Client: A tyrosine, the second of an adjacent pair, stands out in this site for meeting side chains from separate binder helices. The target is an RNA polymerase sigma factor from Planctomycetota: MQENLERKLVEAALGGDIENFGELCRRYYAVTVAIAYSILSDHQLAEDAAQESLAKALVNLKNLKNRTRFAPWLAAICRNTAKDMIAARARHISTEDLSQVAQKNNDDENNRAIRRAIEQLPNAAKELIVLRYYNNLSYDQIASILGISRAAVNGRLARAKRKMAKYLKRNGFSESEL

The starting minibinder is: MSDLKNLSPREAVKKFLKLGIENGDEGALDFVIAFILGLAMSNDPEIRDALIKAARTGDKELFDEAMKKLRKQ

The two are predicted to dock like this:
């Protein structure tokens, strides 16, 4: 459904039309944030990774061999960018991080179990859960973005949902939590 | 069930999780997952308060509006 318009936007952007790449960015910004969040588990870092990923996509757009695969190609750039940010921060645990640690946020202790229900998922499962429930994308849209079958989306989401439900039940969100 | 307006976030999650797991209500499970994500990804207290209020009242429109605002950030 979106494939024909997306292909035309990619082809126009390759022809030098910056406005068409801007439209791709507008279409894919929220998705790119979701993919980065699935790895980074931090919304601000995910936005940073999304911006960097879109910039990398612009610079490397000529290297996209199959113009109908822009979304899966962008998703791969995003995952790699997020992983690189993790590696860079681990190498630079420094005085900058000490300052951030000293200013611990007023995070609600009640949110700890809620956050862990998502964070305990494998990254690929988190990605699907975020795209489905945060971005409110259809199974077909998710399949197109990730370059996998609709059946794979359905099966993997069902498994991820079961993992989340089991975690919440085990960690005191069921009626029998005592 | 008489007064959803007074449910805490934890109590709201417990109620909908019970419906989703024990009664096979996929809609309740889907709602719990979306609610959890909204809380996890939001740093804006106003958005978090709106999500909690939506859960207390069952107000789907309020929930959808809060999620739209969150996604624009």
């Amino acid at each position: 459904m979106q494939e024909n318009l997306e292909r035309k936007l990619v082809e126009a952007a390759l022809g030098g039309d910056i406005e068409n790449f801007g439209e791709l960015c507008r279409r894919y910004y929220a998705v790119t944030v979701a993919i980065a969040y699935s790895i980074l588990s931090d919304h601000q870092l995910a936005e940073d990774a999304a911006q960097e990923s879109l910039a990398k996509a612009l610079v490397n757009l000529k290297n996209l061999k199959n113009r109908t695969r822009f979304a899966p190609w962008l998703a791969a750039i995003c995952r790699n960018t997020a992983k690189d940010m993790i590696a860079a921060r681990a190498r630079h645990i420094s005085t900058e991080d000490l300052s951030q640690v000293a200013q611990k946020n007023n995070d609600d202790e009640n949110n700890r179990a809620i956050r862990r229900a998502i964070e305990q998922l494998p990254n690929a499962a988190k990605e699907l859960i975020v795209l489905r429930y945060y971005n409110n994308l259809s199974y077909d849209q998710i399949a197109s973005i990730l370059g996998i079958s609709r059946a794979a989306v359905n099966g993997r989401l069902a498994r991820a949902k079961r993992k989340m439900a089991k975690y919440l039940k085990r960690n005191g969100f069921s009626e029998s939590e005592l | 069930m008489s007064d959803l307006k007074n449910l805490s976030p934890r109590e709201a999650v417990k109620k909908f999780l019970k419906l989703g797991i024990e009664n096979g209500d996929e809609g309740a499970l889907d709602f719990v997952i979306a609610f959890i994500l909204g809380l996890a990804m939001s740093n804006d207290p106003e958005i978090r308060d709106a999500l909690i209020k939506a859960a207390r009242t069952g107000d789907k429109e309020l929930f959808d509006e809060a999620m739209k605002k969150l996604r624009k950030q």

Consultant: That is the target's Y134. Binder helices 2 and 4 meet it, while helix 1 lies against target F173. All structures and effects on binding here are computed by a model, not measured.

Client: What does a step with L to E at position 29 and A to M at position 40 do?

Consultant: It is predicted to bind worse than the start, which remains our reference. In helix 2, M40 lies against target R115, I118 and E119, where alanine makes a backbone hydrogen bond to R115. E29, like the leucine, only grazes target K161, and binder M41 loses target V130. Either change could be responsible.

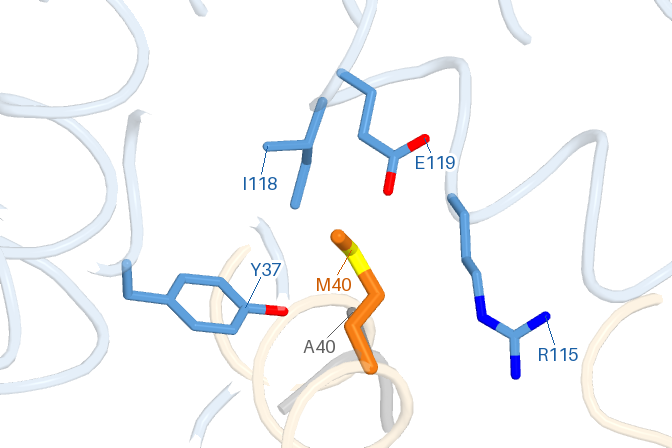
A to M at position 40, with the old side chain gray, the new one orange, and target Y37, R115, I118 and E119 blue. The close-ups each come from a single predicted structure, whose polar contacts are dashed; the discussion ignores those that don't recur across predictions.

Client: What about E to L at position 22, M to Q at position 41 and R to V at position 71?

Consultant: Predicted binding is far weaker, and no reliable pose emerges. In the reference, M41 nestles among target Y37, H43, V130 and Y134, and R71 hydrogen-bonds to the Y134 backbone. Polar glutamine and short valine may give up more than is gained by removing E22's like charge near target E175.

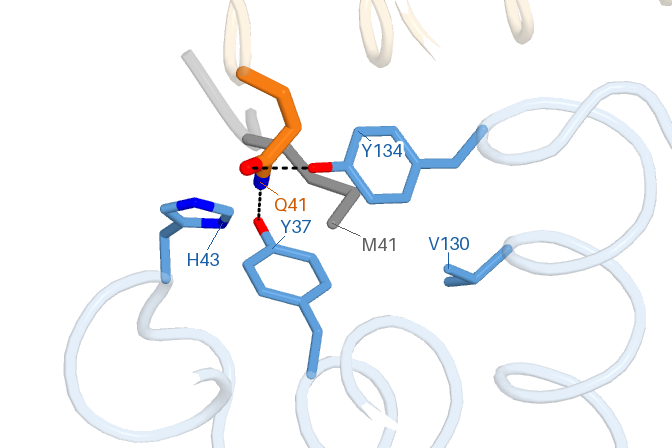
M to Q at position 41, with target Y37, H43, V130 and Y134.

Client: And I to M at position 36 with M to H at position 41?

Consultant: The modelled interface deteriorates sharply, leaving the binder's placement uncertain. The original I36 rests on target I114, I118 and L168. Histidine, like glutamine, may be too polar to replace M41, although neither change appears alone.

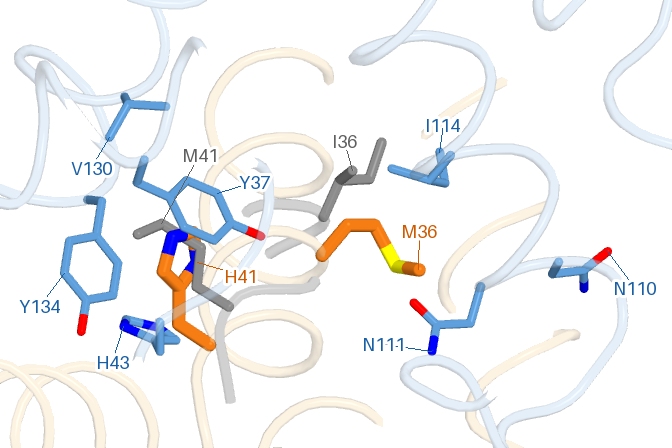
M to H at position 41 and I to M at position 36, with target Y37, H43, I114, V130 and Y134.

Client: How about L to W at position 17, A to W at position 34 and M to I at position 67?

Consultant: These are predicted to destabilize the complex. Beforehand, L17 touches target A165, L168 and F173, A34 meets target Y133, and M67 meets Y134. The tryptophans may be too bulky, but there is no dependable pose to confirm it.

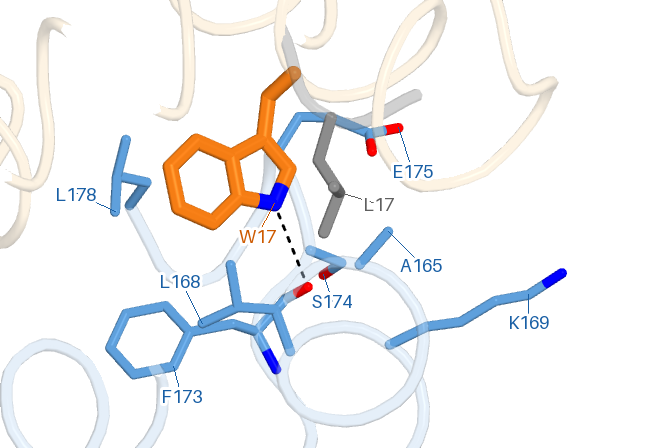
L to W at position 17, with target A165, L168, K169 and F173.

Client: What comes of K to Y at position 18, I to M at position 36 and L to F at position 37?

Consultant: Predicted binding is weaker, and the new contacts are uncertain. In the reference, K18 touches target E175, and L37 sits among target I118, I129, V130, Y133 and Y134. A rigid ring might crowd that hydrophobic pocket, though the other changes could also contribute.

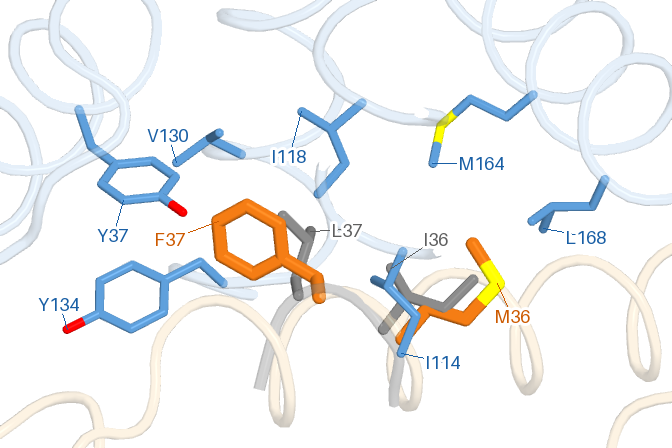
L to F at position 37 and I to M at position 36, with target I114, I118, V130 and Y134.

Client: What of L to F at position 17 and L to F at position 29?

Consultant: This pair is predicted to bind better and becomes the reference. F17 keeps the leucine's partners and adds target K169 and S174. F29 settles onto target K161, M164 and A165, a surface leucine hardly reaches. The rings plausibly cover this patch more fully, outweighing the loss of binder E26's salt bridge to K161, A34's contact with Y133 and A40's hydrogen bond. Their individual shares are unknown.

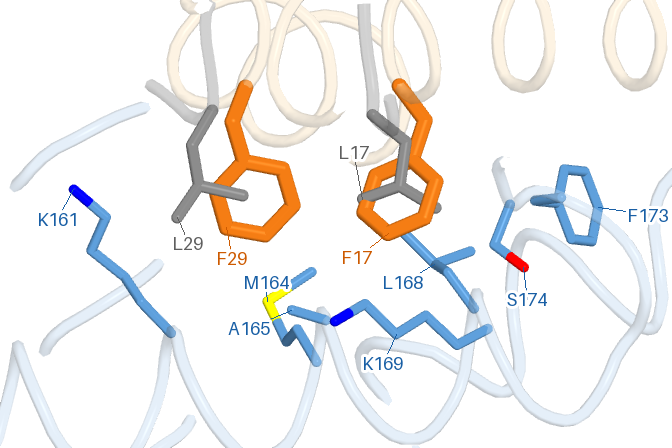
L to F at positions 17 and 29, with target K161, M164, A165, L168, K169, F173 and S174.

Client: Does D to E at position 30 matter?

Consultant: The modelled interface deteriorates. Both acids hydrogen-bond to target Y133, lie against it and form a salt bridge with target K161, so the contacts do not explain the difference. Perhaps the longer side chain holds that geometry less comfortably.

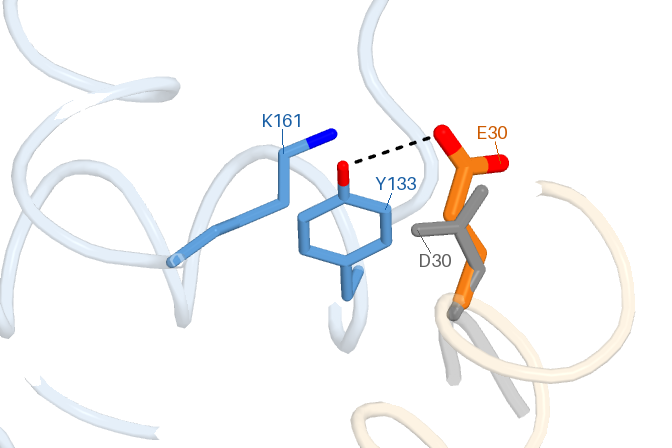
D to E at position 30, with target Y133 and K161.

Client: And E to I at position 22?

Consultant: That design is predicted to bind worse. E22 only brushes target E175, and isoleucine finds no lasting partner. Binder F17 also loses target S174, so the effect may be indirect, through the seating of helix 1.

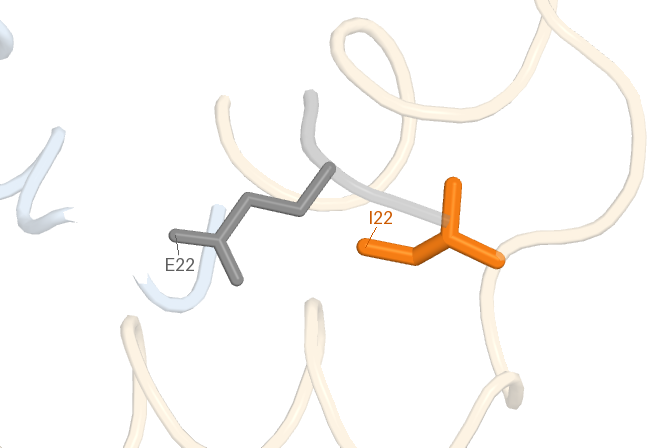
E to I at position 22, with the old binder overlaid on the new pose and no target residue near enough to draw.

Client: Suppose a step combines I to R at position 21, R to L at position 48 and Q to V at position 73?

Consultant: It is predicted to destabilize the complex greatly. All the original residues touch the target only lightly. R21 gains a salt bridge to target E175, L48 loses arginine's faint contact with target N111, and V73 grazes target A30. Binder F17 loses target K169 while F29 gains target L168. These shifts do not readily explain so large a decline.

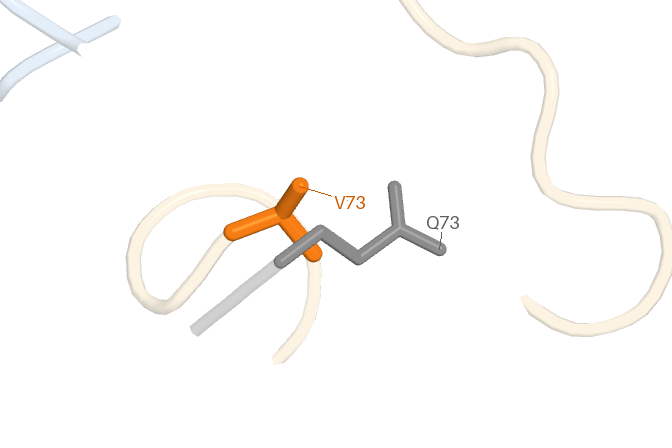
Q to V at position 73, with the old binder overlaid on the new pose and no target residue in drawing range.

Client: How does D to Q at position 30 fare?

Consultant: Predicted binding is much weaker. Glutamine still touches target Y133 but loses both the hydrogen bond to it and the salt bridge to K161. Binder E26 regains K161 and A40 meets target R115, without making up the loss. Together with the glutamate result, this suggests that both charge and length matter.

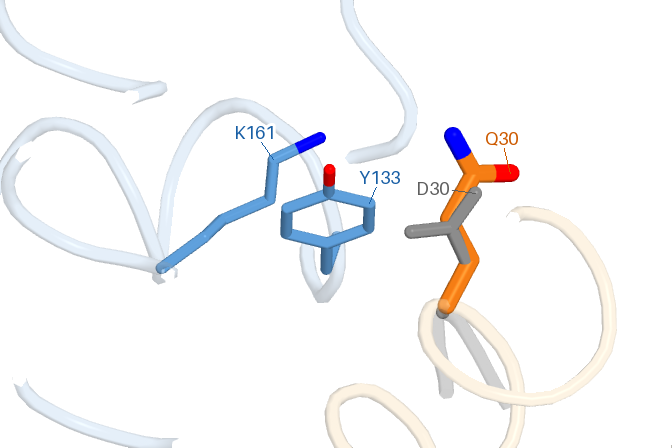
D to Q at position 30, with target Y133 and K161.

Client: What about S to V at position 42?

Consultant: The modelled interface improves, and V42 joins the reference. Neither residue at this loop position holds a target contact, and binder L70 loses its backbone hydrogen bond to Y134, so the contacts leave the gain unexplained.

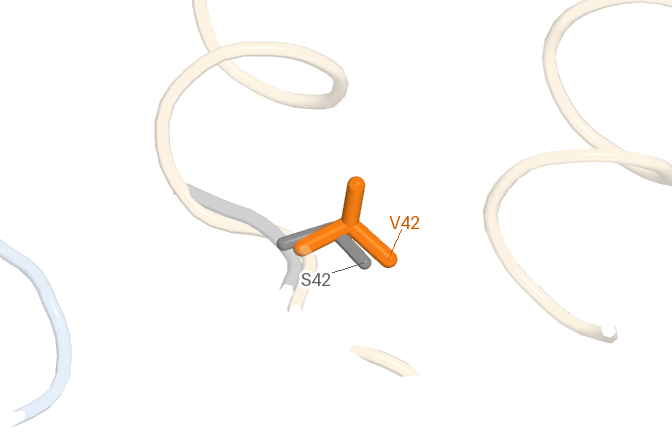
S to V at position 42, with no target residue close enough to show.

Client: And A to L at position 12, A to I at position 40 and K to S at position 72?

Consultant: Predicted binding is stronger, so all three carry forward. Where alanine merely skims target Y37, I40 presses against target R115 and I118. Positions 12 and 72 stay clear of the target. Binder F29 loses target M164, and Q73 loses target H43. Added hydrophobic packing at 40 is a plausible cause, but it is not isolated, and methionine reaches the same patch in an unfavorable step.

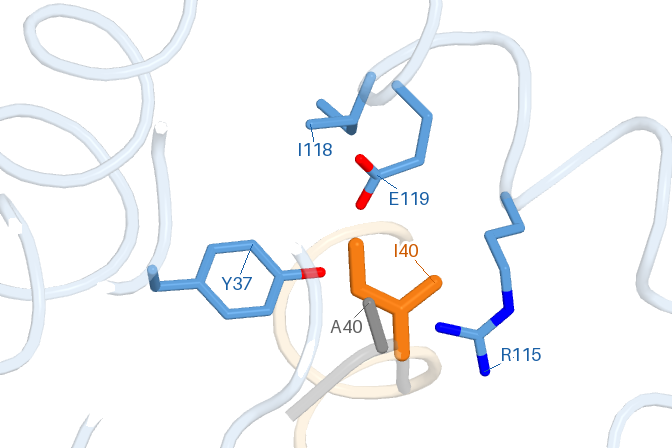
A to I at position 40, with target Y37, R115, I118 and E119.

Client: What happens with D to P at position 30 and R to E at position 71?

Consultant: The design is predicted to bind far worse, with no trustworthy pose. Proline cannot reproduce aspartate's bonds to target Y133 and K161, and may distort helix 2. Glutamate cannot donate arginine's hydrogen bond to the target Y134 backbone. Either loss might suffice.

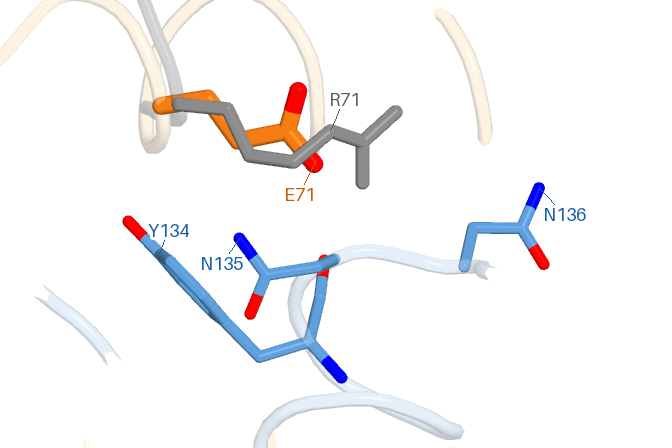
R to E at position 71, overlaid on the earlier design's pose, with target Y134, N135 and N136.

Client: How about E to N at position 11 and K to I at position 14?

Consultant: Predicted binding is about the same, so the reference stands. I14 keeps target F173 and trades E175 for L178, which N11, unlike the glutamate, just reaches. Lysine's carbon chain and isoleucine may serve the F173 ring similarly.

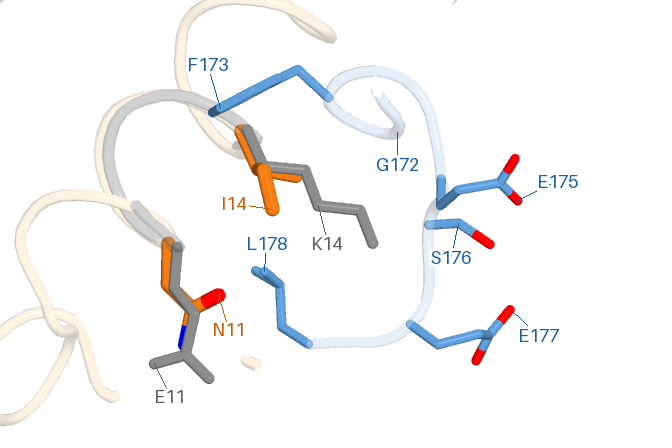
K to I at position 14 and E to N at position 11, with target F173, E175 and L178.

Client: And R to Y at position 10?

Consultant: The modelled interface holds roughly level, and the change is not kept. Tyrosine retains target F173 and exchanges a hydrogen bond to the target N171 backbone for packing against N110 and I114. Binder K18 gains a hydrogen bond to target S176, and F29 regains M164. It appears to be an even trade.

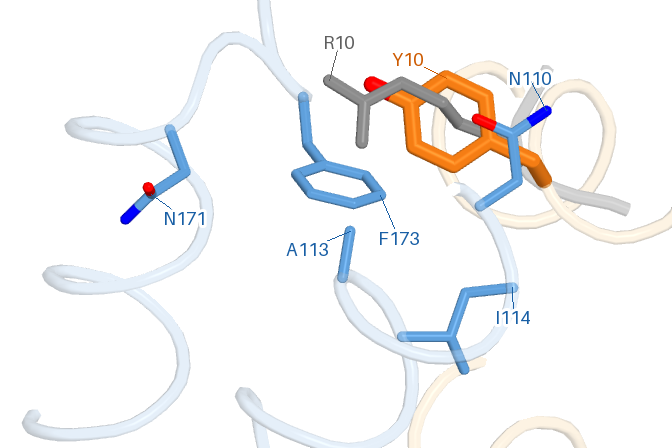
R to Y at position 10, with target N110, I114, N171 and F173.

Client: Which design comes out best?

Consultant: The one carrying L12, F17, F29, I40, V42 and S72, predicted to bind far better than the start: MSDLKNLSPRELVKKFFKLGIENGDEGAFDFVIAFILGLIMVNDPEIRDALIKAARTGDKELFDEAMKKLRSQ

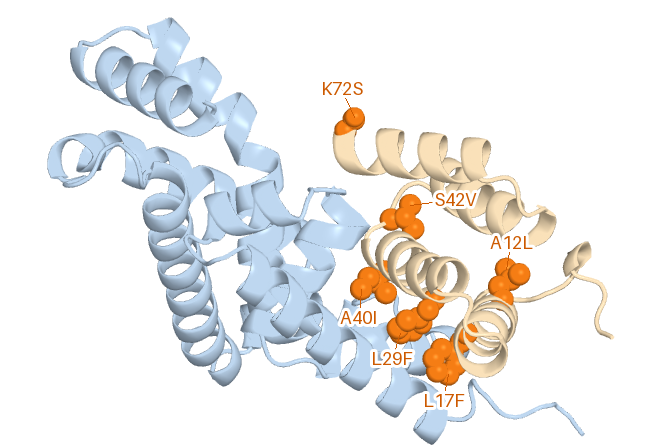
The whole final complex, with the target pale blue, the binder pale orange and side chains that differ from the start as orange spheres.

Client: So what does this target want from a binder?

Consultant: The predictions favor a hydrophobic face on helix 2, with I33, I36, L37, I40 and M41 covering the target from I114 and I118 across to Y133 and Y134. They favor the F17 and F29 pair around target A165, and a short acid, D30, joining target Y133 and K161. Binder M67, L70 and R71 complete the packing around Y134. Positions 10 and 14 seem tolerant when contact with target F173 survives, while V42 and E22 are preferred for less clear reasons.

The clearest thing to avoid is lengthening or neutralizing D30. Combined changes also caution, less firmly, against polar residues at 41, tryptophans at 17 and 34, methionine at 36, phenylalanine at 37 and replacing R71.